# Substitutions in an antibody Fv against a DUF4911 protein

The starting design was an antibody Fv modelled against a DUF4911 domain-containing protein from Thermodesulfobacteriota, with its loops spread over the target's strands and an adjoining helix. All structures and effects described here were predicted computationally, and none was verified by experiment.

Target sequence: MNKAMTGSITSKKQCSVLRIEIAPERIHFLKFILEGYDGLAILSTVDSRQGIVEIRYPLEIERDLKKILHNIEPQINKNIT

Starting design: VH: QVQLVESGPGRVKPSQTLSLTCTVSGDSVSNIYKAWNWIRQPAGKELEWIGRIASRGRTTYNPSLKSRVTISVDRSKNEFSLTLNSVTAADTAVYFCGRFDPRLGFDYWGQGTLVTVSS VL: AIQMTQSPSTLSASVGDRVTITCRASQDISKYLAWYQQKPGKAPKLLIYDASNLQSGVPTRFSGSGSGTEFTLTISSLQPDDFASYYCQQLKSLFTFGRGTKVEIK

Heavy- and light-chain residues carry the prefixes H: and L:, and unprefixed residues belong to the target. Numbering is sequential along each chain, with no antibody scheme.

In CDR-H1, H:Ile32 lay against the helix and H:Tyr33 against Leu18 and Ile20. CDR-H2 supplied salt bridges, from H:Arg52 and H:Arg58 to Glu21 and from H:Arg56 to Glu73. Around Arg19 gathered H:Pro102, H:Arg103, L:Tyr32 and L:Asp50, while CDR-L3 met Val46, Asp47 and Gln50. Each variant was made from, and compared with, the working design, meaning the best so far.

## Valine in place of H:Arg58

With valine in place of H:Arg58, computed binding went down. This CDR-H2 arginine had paired with Glu21 and rested against Lys78. Valine is short and uncharged, so it could not supply that salt bridge, a plausible reason why the variant had no reliable placement on the target.

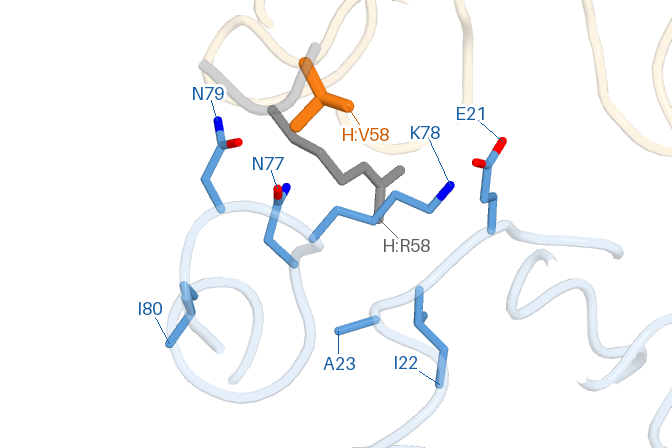
Valine (orange) in place of H:Arg58 (gray), with target residues including Glu21 and Lys78 in blue. Here and below, any dashes link polar atoms that lie close in one sampled model; only those that persist from model to model count as bonds in the text.

## Glutamine in place of H:Ser55

Glutamine in place of H:Ser55, also in CDR-H2, was expected to hurt greatly. The serine had only grazed Glu73 and Asn77, yet the variant's binding position became uncertain. A longer side chain may have crowded the helix, but such faint contacts did not explain the loss.

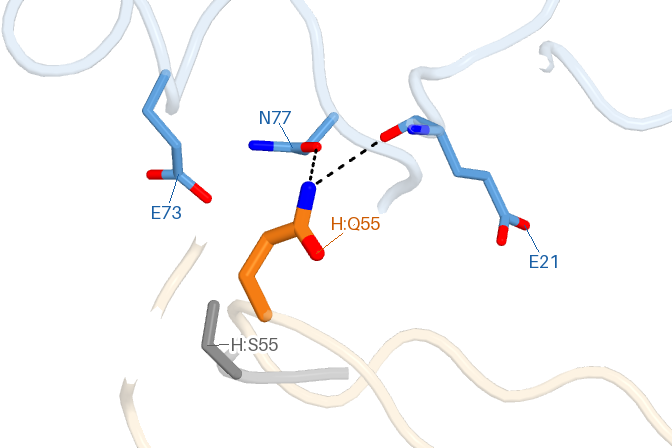
Glutamine in place of H:Ser55, near target Glu21, Glu73 and Asn77.

## Glycine in place of L:Asp50

The modelled interaction got weaker with glycine in place of L:Asp50. The CDR-L2 aspartate had formed a salt bridge with Arg19 while lying near the similarly charged Glu54. No dependable complex emerged with glycine, suggesting that the attraction had outweighed any repulsion.

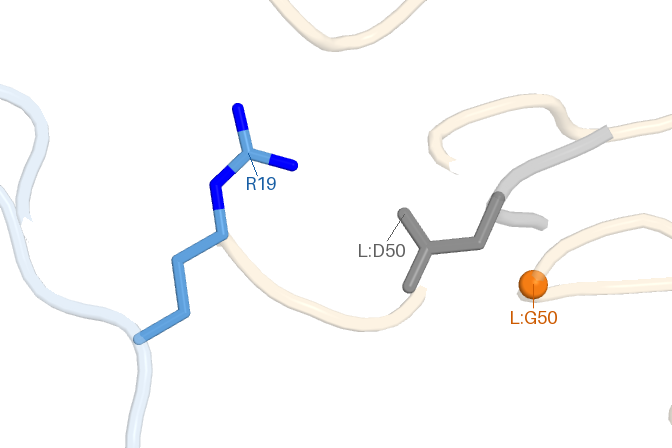
Glycine in place of L:Asp50, beside target Arg19.

## Asparagine in place of L:Leu94

Asparagine in place of L:Leu94 was computed to be highly unfavorable. Leucine had leaned on Gln50 from CDR-L3, whereas the variant could not be placed with confidence. These side chains are similar in size, so the loss of nonpolar surface probably mattered.

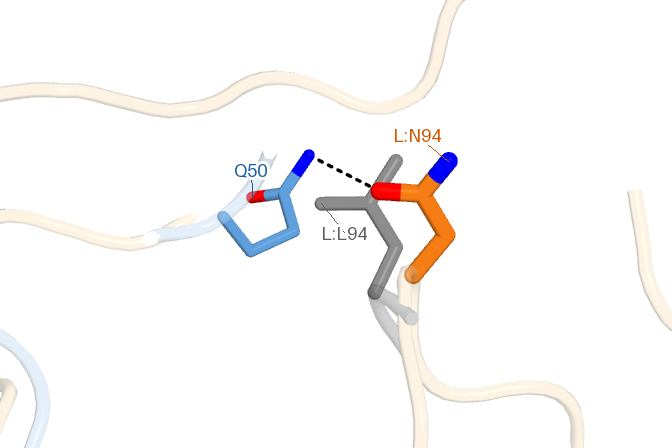
Asparagine in place of L:Leu94, beside target Gln50.

## Tyrosine in place of H:Arg103

Tyrosine in place of H:Arg103 was expected to help, and it entered the working design. The CDR-H3 arginine had touched Val17 and Arg19, bringing positive charges together. Tyrosine kept the Arg19 contact, presumably without the repulsion, and an aromatic ring suits arginine's flat guanidinium group. Elsewhere, H:Arg58 gained contact with Ile22.

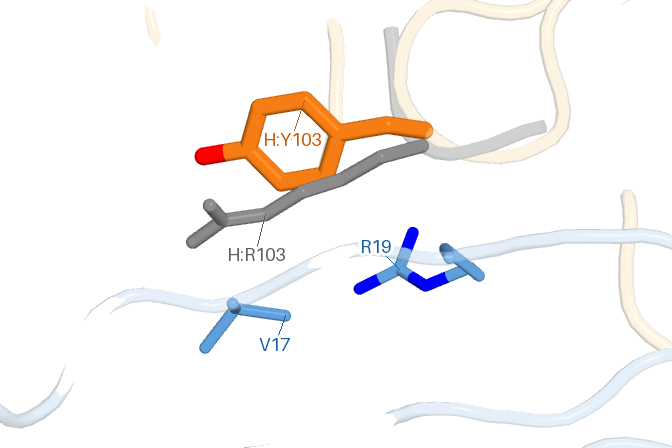
Tyrosine in place of H:Arg103, with target Val17 and Arg19.

## Arginine in place of H:Tyr33

Computed binding fell sharply with arginine in place of H:Tyr33. The CDR-H1 ring had covered Leu18 and Ile20, and no convincing arrangement was found without it. A flexible, charged side chain was probably a poor match for this hydrophobic patch.

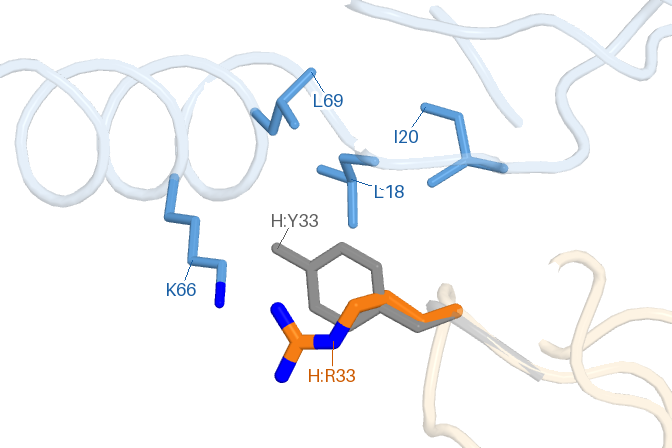
Arginine in place of H:Tyr33, overlaid on the earlier design's pose, with target Leu18, Ile20, Lys66 and Leu69.

## Proline in place of H:Arg52

The variant with proline in place of H:Arg52 was expected to be a much weaker binder. Arginine had made a salt bridge to Glu21 and a hydrogen bond to Gln50. Proline could offer neither and may also have distorted CDR-H2, though the model was too uncertain to show this.

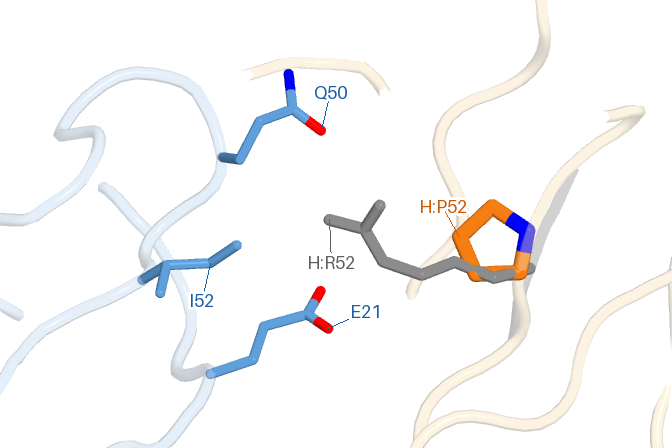
Proline in place of H:Arg52, overlaid on the earlier design's pose, with target Glu21, Gln50 and Ile52.

## Tryptophan in place of H:Tyr103

Tryptophan in place of H:Tyr103 made the modelled interaction far weaker, so tyrosine stayed. Tyrosine had fitted against Arg19, but tryptophan gave no trustworthy complex. Being neutral and aromatic was apparently not enough, and the larger ring may have exceeded the available space.

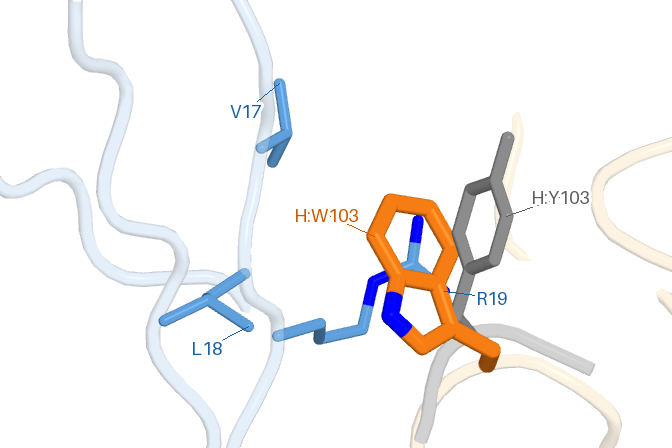
Tryptophan in place of H:Tyr103, with target Val17, Leu18 and Arg19.

## Glycine in place of L:Ser93

With glycine in place of L:Ser93, computed binding went up, and the substitution was kept. The serine's hydrogen bond to Asp47 gave way to one between the glycine backbone and Gln50. Glycine allows unusual backbone angles, which may have let CDR-L3 settle more comfortably.

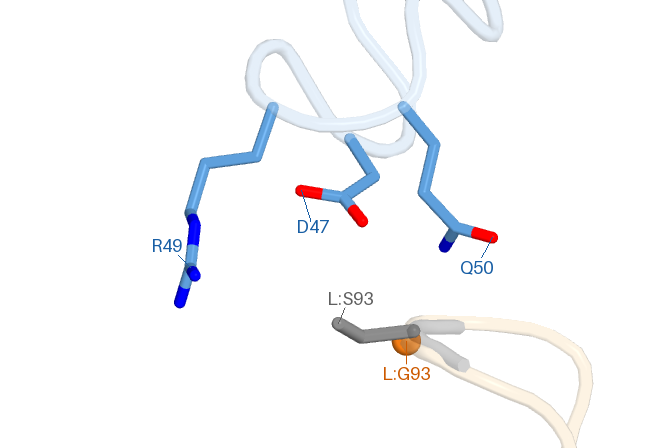
Glycine in place of L:Ser93, near target Asp47, Arg49 and Gln50.

## Leucine in place of H:Ala35

Leucine in place of H:Ala35 was computed to be favorable and was carried forward. The CDR-H1 alanine had scarcely reached Glu21, whereas leucine pressed against it, probably filling spare room. Even a charged residue like glutamate has methylene groups that can support nonpolar packing. The backbone of L:Lys92 also gained a hydrogen bond to Gln50.

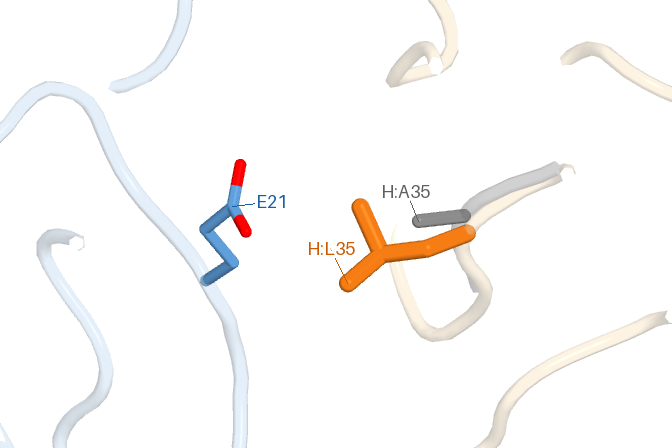
Leucine in place of H:Ala35, beside target Glu21.

## Asparagine in place of H:Ala54

Asparagine in place of H:Ala54 left computed binding essentially unchanged and was not adopted. Alanine had merely brushed Glu21. The new asparagine and its CDR-H2 neighbour H:Ser55 hydrogen-bonded to Asn77, and H:Ile32 reached Ile20. However, H:Arg58 lost its hydrogen bond to the Glu21 backbone and its packing against Glu21 and Ile22, so gains and losses seemed to cancel.

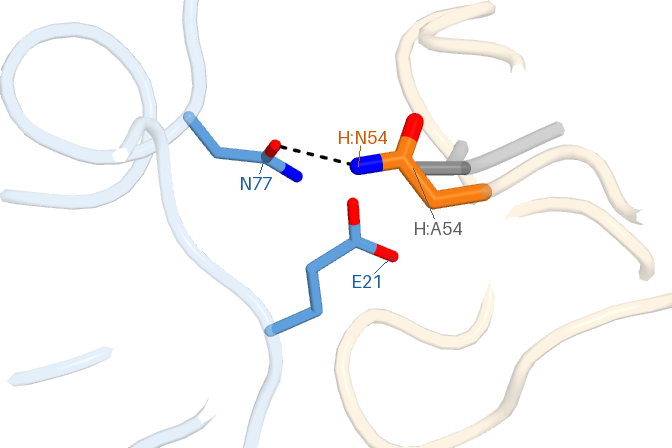
Asparagine in place of H:Ala54, with target Glu21 and Asn77.

## Phenylalanine in place of H:Tyr33

Phenylalanine in place of H:Tyr33 was expected to hurt. By then the tyrosine touched Leu18, Ile20, Lys66 and His70. Phenylalanine kept all of these and added Leu69, while H:Arg58 lost contact with Ala23. The contacts gave no clear explanation, although the missing hydroxyl may have suited the polar surroundings of Lys66 and His70.

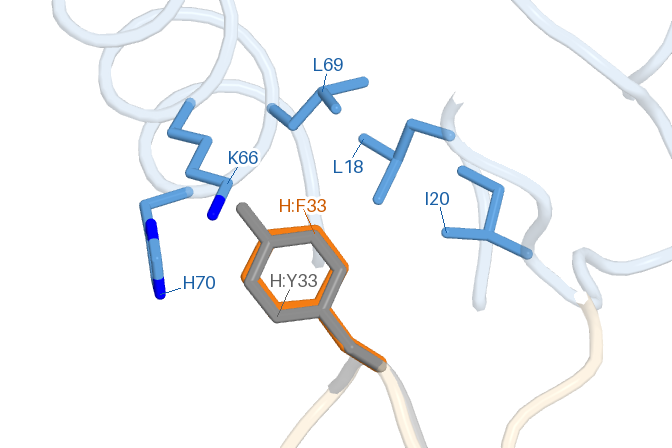
Phenylalanine in place of H:Tyr33, among target Leu18, Ile20, Lys66, Leu69 and His70.

## Leucine in place of H:Tyr33

The modelled interaction got much weaker with leucine in place of H:Tyr33. Tyrosine had spanned strand and helix, while the leucine variant found no well-defined seat. Taken with the arginine and phenylalanine results, this suggested that both the ring and its hydroxyl mattered.

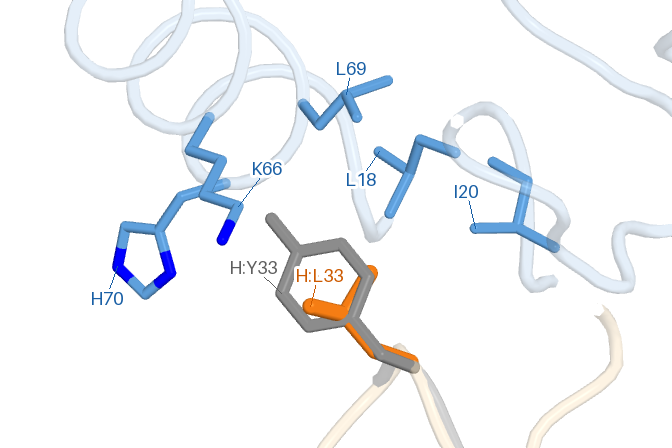
Leucine in place of H:Tyr33, among target Leu18, Ile20, Lys66, Leu69 and His70.

## Aspartate in place of H:Pro102

Aspartate in place of H:Pro102 was computed to be strongly unfavorable. Proline had nestled against Arg19 and Ile20, with its backbone hydrogen-bonded to Arg19, but the variant's contacts could not be reliably assigned. Although aspartate can pair with arginine, here it may have loosened CDR-H3 and put a charge against nonpolar Ile20.

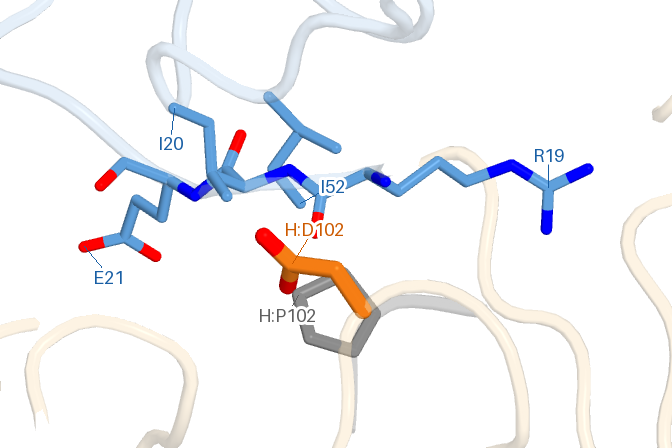
Aspartate in place of H:Pro102, overlaid on the earlier design's pose, with target Arg19, Ile20, Glu21 and Ile52.

## Tyrosine in place of L:Asp50

With tyrosine in place of L:Asp50, the Fv was expected to be a far weaker binder. Tyrosine could not reproduce the salt bridge to Arg19, and the bound arrangement was left in doubt. As with glycine, losing the charge was the likely cost, perhaps compounded here by bulk.

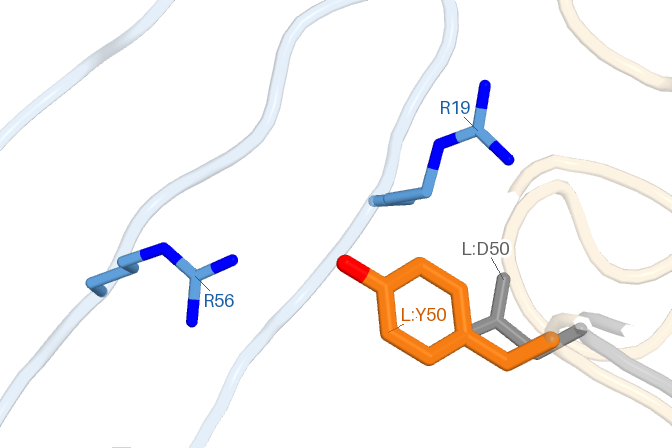
Tyrosine in place of L:Asp50, near the target's Arg19 and Arg56.

## Serine in place of H:Arg58

Computed binding dropped steeply with serine in place of H:Arg58. In the working design, arginine lay along Glu21, Ile22 and Ala23, formed a salt bridge with Glu21, and hydrogen-bonded to Asn77 and the Glu21 backbone. Serine hardly reached Glu21, and H:Arg56 lost contact with Pro74. Like valine, serine presumably lacked the length and charge this position used.

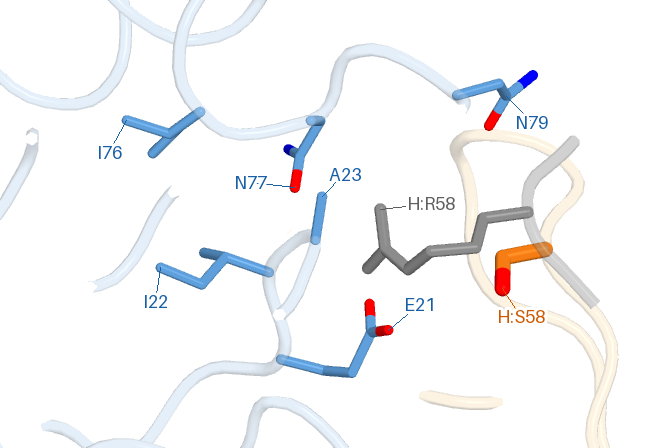
Serine in place of H:Arg58, with target residues including Glu21, Ile22, Ala23 and Asn77.

## The final design and what the target favored

The best design combined tyrosine in place of H:Arg103, glycine in place of L:Ser93 and leucine in place of H:Ala35. It was expected to be a much stronger binder than the starting design, although its interface was predicted with only moderate confidence.

Final design: VH: QVQLVESGPGRVKPSQTLSLTCTVSGDSVSNIYKLWNWIRQPAGKELEWIGRIASRGRTTYNPSLKSRVTISVDRSKNEFSLTLNSVTAADTAVYFCGRFDPYLGFDYWGQGTLVTVSS VL: AIQMTQSPSTLSASVGDRVTITCRASQDISKYLAWYQQKPGKAPKLLIYDASNLQSGVPTRFSGSGSGTEFTLTISSLQPDDFASYYCQQLKGLFTFGRGTKVEIK

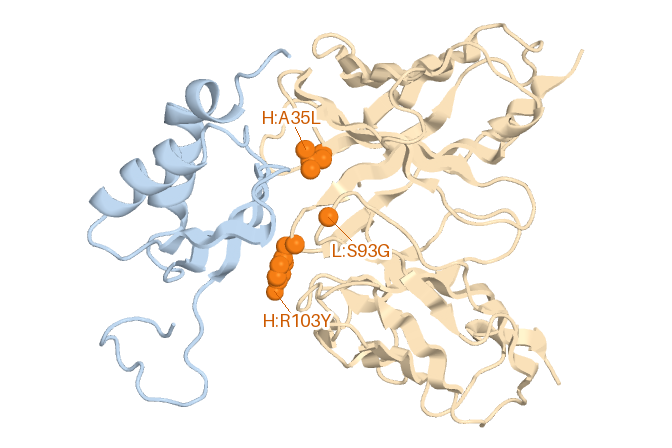
The final complex, with the target pale blue, the binder pale orange and the substituted side chains as orange spheres.

The predictions favored a binder organized around the strand from Val17 to Glu21. For Arg19, they preferred a negative charge at L:Asp50, a rigid H:Pro102 and a neutral ring at H:Tyr103. Glu21 was best served by the long, positive H:Arg52 and H:Arg58, with nonpolar packing from H:Leu35. Between strand and helix, H:Tyr33 outperformed every replacement tried, and near Gln50 the preference was for flexible L:Gly93 beside nonpolar L:Leu94.

The same predictions argued against shortening the arginines around Glu21, removing the acid that paired with Arg19, or facing Arg19 with a positive charge from CDR-H3. They also disfavored polar replacements for H:Pro102 and L:Leu94, and extra bulk at H:Ser55 or H:Tyr103.